Biochemist: A leucine at the start of a helix sits in the middle of this site, with a lysine-rich loop on one side and a tyrosine and glutamines on the other. It belongs to a DUF488 family protein from unclassified Bacillota, possibly one domain of it.

The target sequence is MIIKGTSCYANAKVGNLVSITGDGGNAWGFYGNAYKKMSPKLYLWQYYDQNPDNLSEDELIDWYIKEFYDLRLKDLNPYELMDTLKQKFGEKIILLCHESPGLEITKEHFCHRRLLADWIELETGIVIPELSINESGEIIQEEIYDLKPRIKKLIKKD

The starting minibinder, 66 residues long, is SKEEIIQTMYDKADEIIELGFNRSEISNLANLIQLAPTVDDAERERLFAEFMRQYEGFMAEWRRRQ

Predicted structure:
């Protein structure tokens, strides 16, 4: 398996860790690999953070899903992405972002790492779990919100 | 145009991030982008010139690290 899971900086201590944030390989004490082509573009991050049109939380997250899809995913082949990641970083990759996991789709827990993971599952059938990995290498699958229904609703396929 | 300048600024900032610089390292560029839509055309050209000066500084630093 090329992508073993997703996690956040606080929850993944060891493994083949690859950041997909704009802060990359130097964030929160992490000095590892990064793949910034899957990070949010600056406009997306600034608008989401600032919310200049005063959208509700659900409207803002819907906007984010549509914009991230348009900017990063719609022209992407998920198998080509996974091949590129394997070539750069090897197998059993754990993709890292900032936000802590949670069962609710809220601004606190929502992250493009889960948007990417759930989009890959919709396109390929490959399941990418949310993980925690402690210093001894123990792996726990975290309970995490499911974006697949929301992606289907917002991203209309022909 | 206003929109073309702002889009160019975003594209170049994203390029710098993808080359390996962190968002914290480009905060001055990000500030110039935030100001660009709020000023008149003459001031926007001045902000864009300063943005390009700083952008070229990042490109020179990236080349030096190679």
């Amino acid at each position: 398996m090329i992508i073993k899971g997703t996690s956040c900086y606080a929850n993944a201590k060891v493994g083949n860790l690859v950041s997909i944030t704009g802060d990359g390989g130097n964030a929160w004490g992490f000095y590892g690999n990064a793949y910034k082509k899957m990070s949010p573009k600056l406009y997306l991050w600034q608008y989401y953070d600032q919310n200049p049109d005063n959208l509700s939380e659900d409207e803002l997250i819907d906007w984010y899903i549509k914009e991230f899809y348009d900017l990063r995913l719609k022209d992407l082949n998920p198998y080509e992405l996974m091949d590129t990641l394997k070539q750069k970083f090897g197998e059993k990759i754990i993709l890292l972002c900032h936000e802590s996991p949670g069962l609710e789709i809220t601004k606190e827990h929502f992250c493009h790492r889960r948007l990417l993971a759930d989009w890959i599952e919709l396109e390929t059938g490959i399941v990418i779990p949310e993980l925690s990995i402690n210093e001894s290498g123990e792996i726990i699958q975290e309970e995490i919100y499911d974006l697949k229904p929301r992606i289907k609703k917002l991203i209309k396929k022909d | 145009s206003k929109e073309e300048i702002i889009q160019t600024m975003y594209d170049k900032a994203d390029e710098i991030i993808e080359l390996g610089f962190n968002r914290s390292e480009i905060s001055n560029l990000a500030n110039l982008i935030q100001l660009a839509p709020t000023v008149d055309d003459a001031e926007r050209e001045r902000l864009f010139a300063e943005f390009m000066r700083q952008y070229e500084g990042f490109m020179a630093e990236w080349r030096r690290r190679q």

How do they meet?

Structural biologist: That leucine is the target's Leu42. From the binder's first helix, Tyr10 lies against it and Tyr43, Asp14 hydrogen-bonds to its backbone, and Glu18 forms a salt bridge with target Arg72. The binder's connecting loop meets target Lys36, while its second helix reaches Gly22 at one end of the site and Gln46 and Gln50 at the other. All these structures, and every change in binding, come from computational prediction rather than experiment.

Biochemist: What does R23D+I33S do, in the binder's second helix?

Structural biologist: Predicted affinity falls sharply. Binder Arg23 rests on target Gly22 and Trp45 and shares a backbone hydrogen bond with Gly22, while Ile33 only grazes Leu42 and Gln46. The variant has no reliable docking position. A short acid near the target's Asp23 could be repelled, but either swap may be responsible.

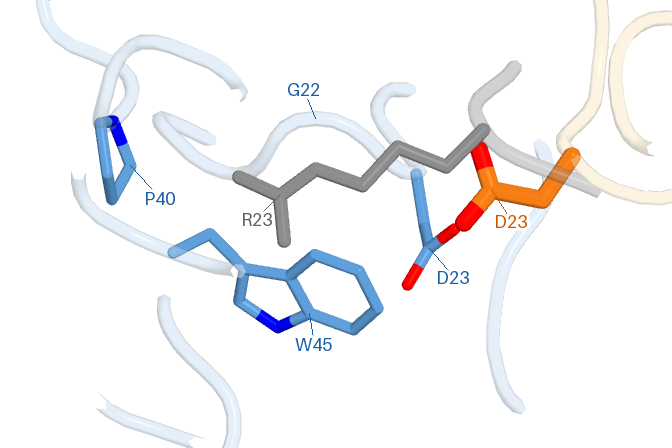
R23D, with the variant laid onto the earlier pose near target Gly22, Asp23 and Trp45; the old side chain is gray, the new one orange and the target's residues blue. Throughout, dashed lines are the polar contacts of just the one model drawn; only those that persist from model to model count as bonds in the text.

Biochemist: And D14S+Q34L, one swap in each helix?

Structural biologist: The pair is predicted to destabilize the complex severely. Binder Asp14 lies against target Lys41 and bonds to the Leu42 backbone, and Gln34 hydrogen-bonds to Gln46 and Gln50. Serine lacks the charge and leucine's side chain cannot hydrogen-bond, which may be why the variant finds no convincing placement.

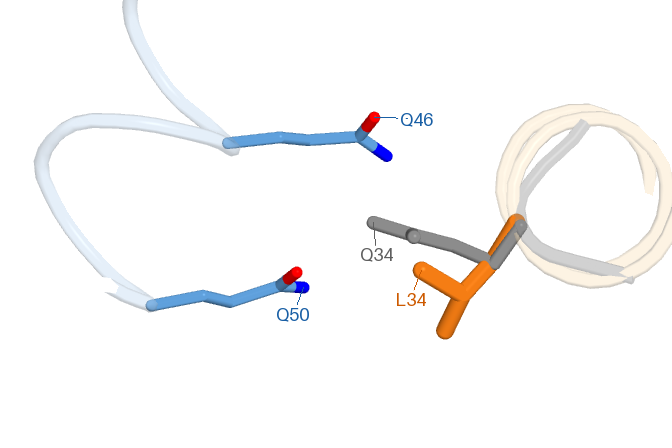
Q34L by target Gln46 and Gln50, with the variant superimposed on the earlier pose.

Biochemist: How does R23Y+A30I fare?

Structural biologist: It is predicted to improve binding, and becomes the baseline. Binder Tyr23 settles against target Gly22 and Asp23, giving up arginine's backbone bond and Trp45 contact. Ile30 presses on target Leu42, which alanine hardly reaches. Binder Asn22 loses its bond to Lys36, so added nonpolar contact seems to outweigh lost hydrogen bonds, though the credit cannot be divided.

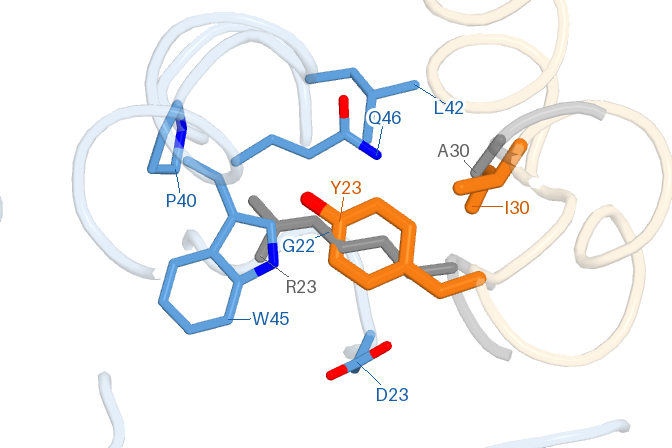
R23Y+A30I among target Gly22, Asp23, Leu42 and Trp45.

Biochemist: What about I30A+T38V?

Structural biologist: There is a large fall in predicted affinity. With alanine back at binder position 30, only a glancing touch on target Leu42 and Gln46 remains, and a new bond from binder Tyr23 to the Pro40 backbone does not compensate. Neither threonine nor valine at 38 contacts the target steadily, so the lost cover over Leu42 is the likelier cause.

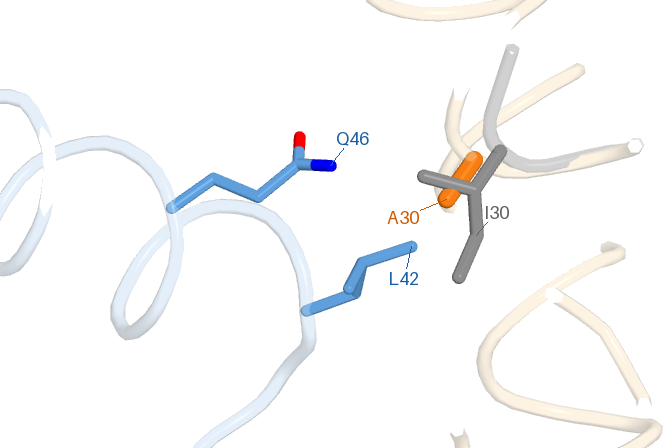
I30A opposite target Leu42 and Gln46.

Biochemist: What happens with I17N, in the first helix?

Structural biologist: That swap is predicted to impair binding. Binder Ile17 leans on target Lys36, whereas asparagine hydrogen-bonds to that lysine and to the Gly22 backbone. But the binder shifts. Its Ser27 now meets target Leu42, while Ile30 leaves Leu42, Tyr23 leaves Asp23, and Phe21 loses its backbone bond to Lys36. The new bonds apparently do not repay those losses.

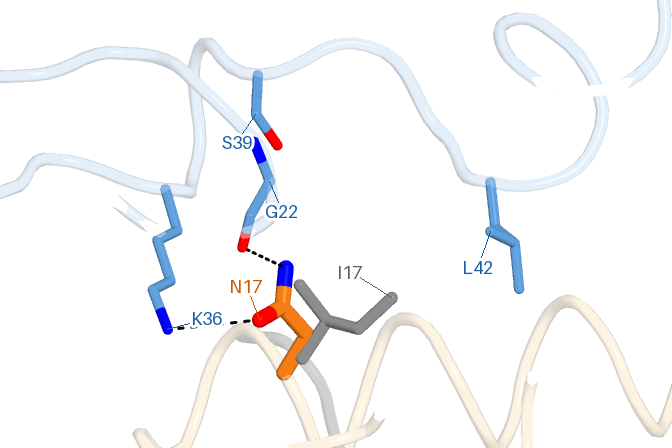
I17N with target Gly22, Lys36, Ser39 and Leu42.

Biochemist: And P37K?

Structural biologist: Predicted affinity rises, so Lys37 joins the binder's baseline. The proline makes no lasting target contact and the lysine just brushes target Gln46, but binder Gln34 gains a hydrogen bond to that glutamine. The benefit may be indirect, perhaps through the shape of the second helix.

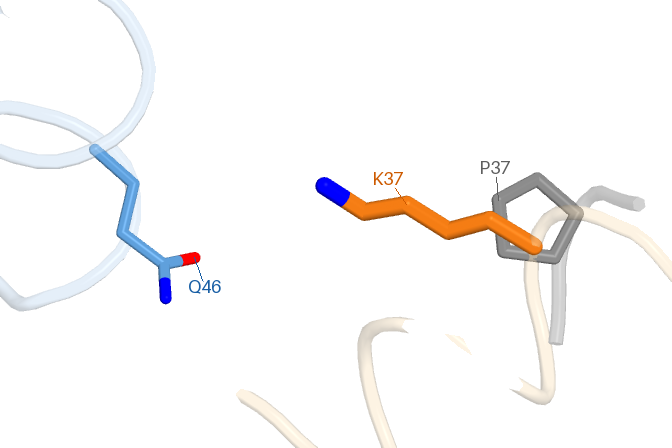
P37K near target Gln46.

Biochemist: Where does I17V+E18W lead?

Structural biologist: To a steep fall in predicted affinity. In the baseline, binder Ile17 contacts target Gly22 and Lys36, and Glu18 lies along target Lys37 while pairing with Arg72. The variant cannot be placed with confidence. Valine has less reach, and tryptophan puts a bulky neutral ring where an acid complements positive charges, so both could contribute.

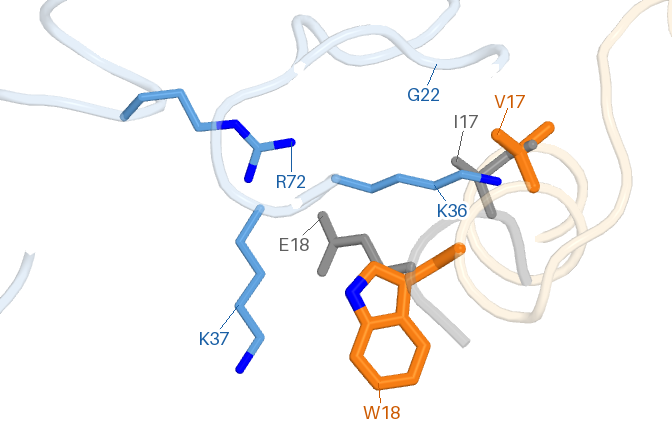
I17V+E18W facing target Gly22, Lys36, Lys37 and Arg72.

Biochemist: How about K37Q on the binder?

Structural biologist: It is predicted to destabilize the complex. Glutamine loses lysine's faint touch on target Gln46, although binder Tyr23 gains a backbone bond to target Asp23. These contacts explain little. Since lysine outperforms both proline and glutamine, its length or charge may matter beyond simply replacing proline.

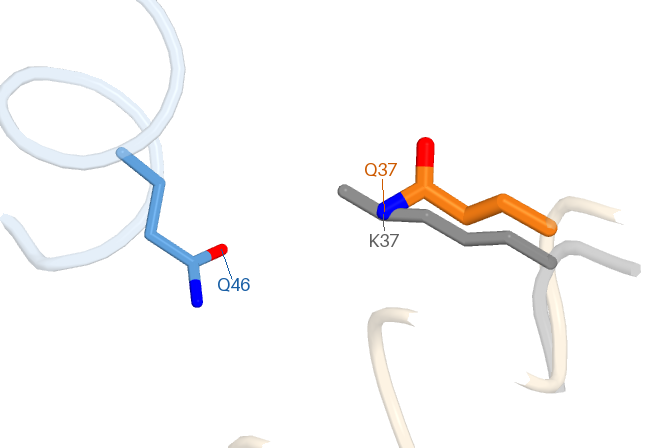
K37Q beside target Gln46.

Biochemist: What comes of Y23M+Q34L?

Structural biologist: Together they are predicted to impair binding badly. Binder Tyr23 contacts target Gly22, Asp23 and Leu42 in this baseline; methionine keeps the first two but trades Leu42 for Trp45. Leu34 scarcely reaches target Gln46 and Gln50, and the hydrogen bond to Gln46 is gone. Both variants containing Q34L do poorly, suggesting a need for a polar partner there, but neither isolates it.

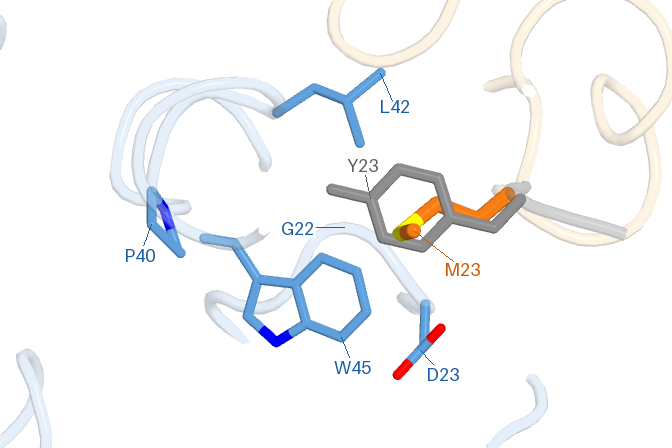
Y23M amid target Gly22, Asp23, Leu42 and Trp45.

Biochemist: And Q7M+I17N?

Structural biologist: This combination is predicted to stabilize the complex, and both swaps enter the baseline. Binder Met7 lies against target Tyr43, which glutamine does not hold steadily, and its flexible nonpolar chain suits an aromatic ring. Asn17 exchanges isoleucine's contacts with target Gly22 and Lys36 for a bond to the Gly22 backbone. Binder Tyr23 gains a bond to the Pro40 backbone, while Phe21 loses its bond to Lys36. Because I17N alone lowers predicted affinity, Met7 is the tempting explanation, but this binder also carries Lys37, so context may matter too.

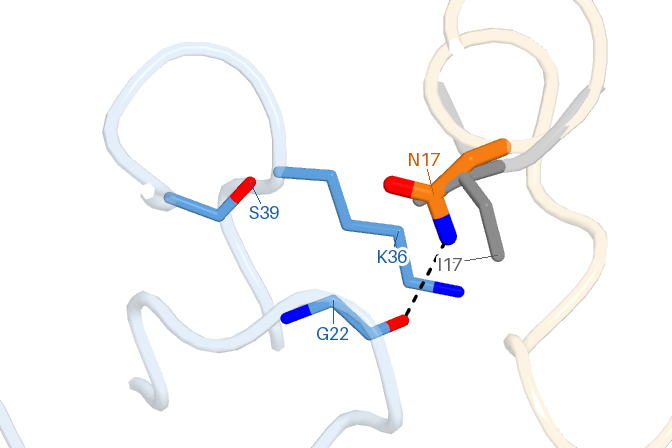
I17N alongside target Gly22, Lys36 and Ser39.

Biochemist: What is the effect of E18D+N22S?

Structural biologist: Predicted affinity falls. Binder Asp18 keeps the charge but loses glutamate's contact with target Lys37 and its salt bridge to Arg72, presumably for lack of reach. In the binder's loop, Asn22 lies against target Asp23 and again bonds to Lys36, whereas serine merely skims Asp23. Tyr23 also loses its bond to target Pro40, and gains by binder Asp14 and Asn17 do not make up the difference.

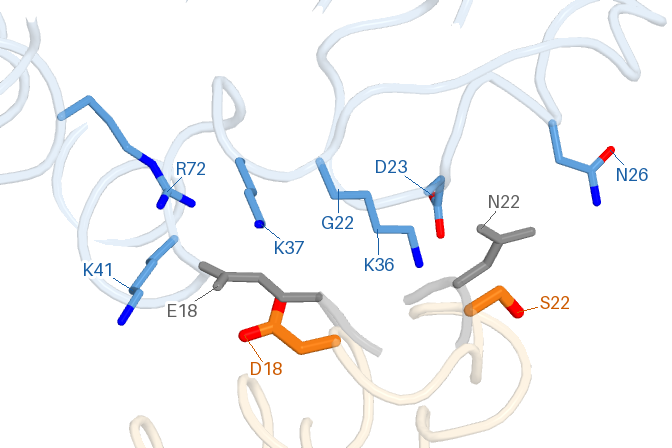
E18D+N22S near target Asp23, Lys36, Lys37 and Arg72.

Biochemist: And M7V+N17E?

Structural biologist: These swaps are predicted to destabilize the complex greatly. No dependable arrangement emerges, so the explanation is tentative. Valine may be too short to replace binder Met7 on target Tyr43. Glutamate, unlike Asn17, has no side-chain donor to offer the target's Gly22 backbone.

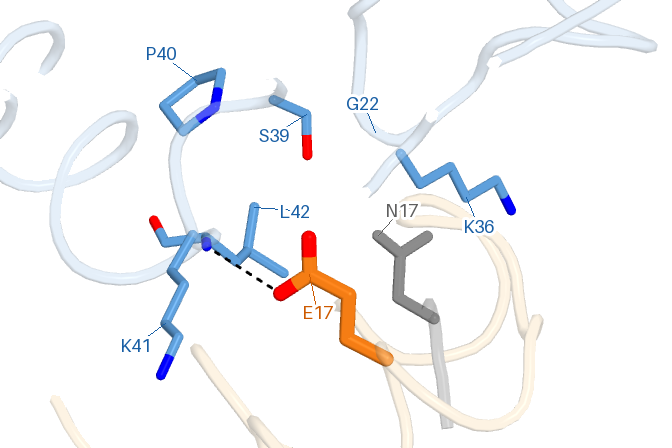
N17E near target Gly22, Lys36 and Ser39.

Biochemist: What does S24A+I33R give?

Structural biologist: A large drop in predicted affinity. Binder Ser24 bonds to target Asp23 through both backbone and side chain, and alanine holds neither bond. Arg33 replaces a slight touch on target Leu42 with a hydrogen bond to Gln46, but binder Gln34 loses its own bond there, and Tyr23 its bond to Pro40. The arginine may simply displace an existing partner.

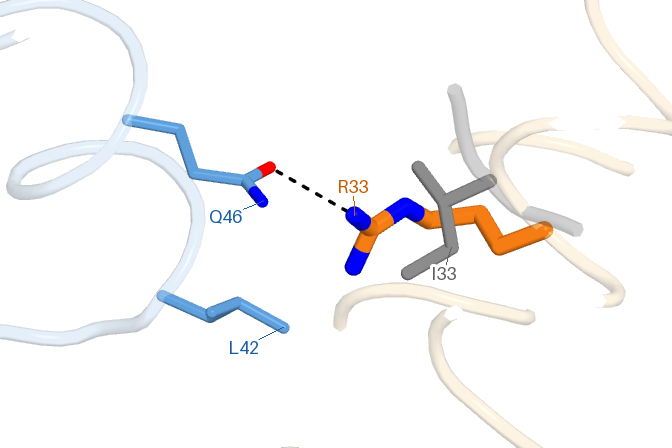
I33R next to target Leu42 and Gln46.

Biochemist: How does N17Q+F21Y compare?

Structural biologist: It is predicted to impair binding substantially. Binder Gln17 keeps the bond to the target's Gly22 backbone, adds one to Ser39, and rests against Gly22 and Lys36. Tyr21, in the binder's loop, makes a backbone bond to Lys36, which phenylalanine only grazes. The interface looks richer, so the contacts do not account for this result.

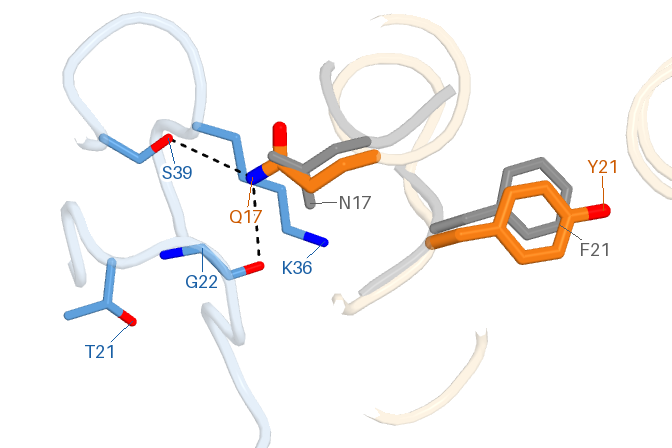
N17Q+F21Y with target Thr21, Gly22, Lys36 and Ser39.

Biochemist: And N17A by itself?

Structural biologist: Predicted affinity falls a long way. Alanine cannot make asparagine's side-chain bond to target Gly22. Binder residues 17 and 21 gain backbone bonds to target Lys36, but Asn22 loses its bond to that lysine and Tyr23 its bond to Pro40. In this baseline, Asn17 appears to help position its neighbors.

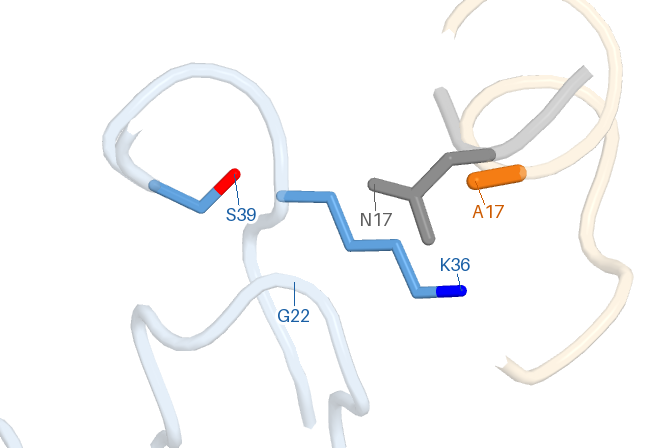
N17A by target Gly22, Lys36 and Ser39.

Biochemist: What about N17Q+E18L?

Structural biologist: That variant is predicted to destabilize the complex strongly. Binder Gln17 touches target Gly22 without hydrogen-bonding to it, and makes a backbone bond to Lys36. Leu18 lies along target Lys36 and Lys37 but cannot form the Arg72 salt bridge, and binder Tyr23 loses its Pro40 bond. Nonpolar contact seems a poor substitute for these polar links.

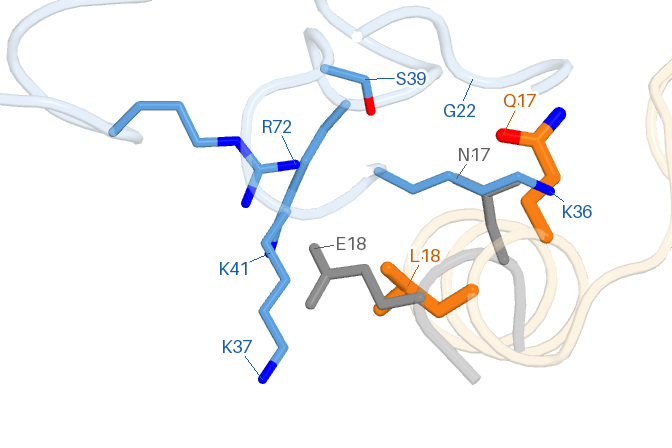
N17Q+E18L facing target Gly22, Lys36, Lys37 and Arg72.

Biochemist: Which design comes out best overall?

Structural biologist: The one carrying Q7M+I17N+R23Y+A30I+P37K. Its interface is confidently modelled, and its predicted affinity is far above that of the starting binder.

Its sequence is SKEEIIMTMYDKADEINELGFNYSEISNLINLIQLAKTVDDAERERLFAEFMRQYEGFMAEWRRRQ

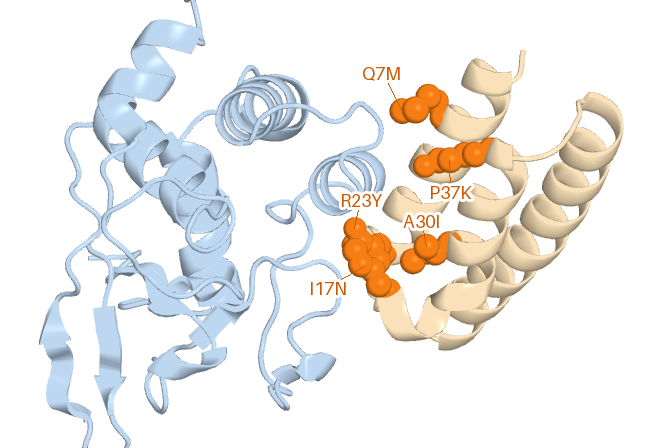
The whole final complex, with the target pale blue, the binder pale orange and the side chains that differ from the start as orange spheres.

Biochemist: So what does this target want from a binder?

Structural biologist: The predictions favor sizeable nonpolar or aromatic side chains over the target's Leu42 and Tyr43, supplied by binder Met7, Tyr10, Tyr23 and Ile30. Around them, they favor polar groups of the right length: binder Asp14 and Asn17 for the target backbone at Leu42 and Gly22, Glu18 for Arg72, Asn22 for Lys36, Ser24 for Asp23, and Gln34 for Gln46 and Gln50. Lysine is preferred at binder position 37, for unclear reasons, and Asn17 succeeds only in combination.

They argue against shrinking binder residues 7 or 30, placing an acid at 17 or 23, shortening or neutralizing Glu18, and making positions 24 or 34 nonpolar, although most of that evidence comes from paired swaps. Extra hydrogen bonds alone do not ensure higher predicted affinity, especially when existing contacts are lost to make them.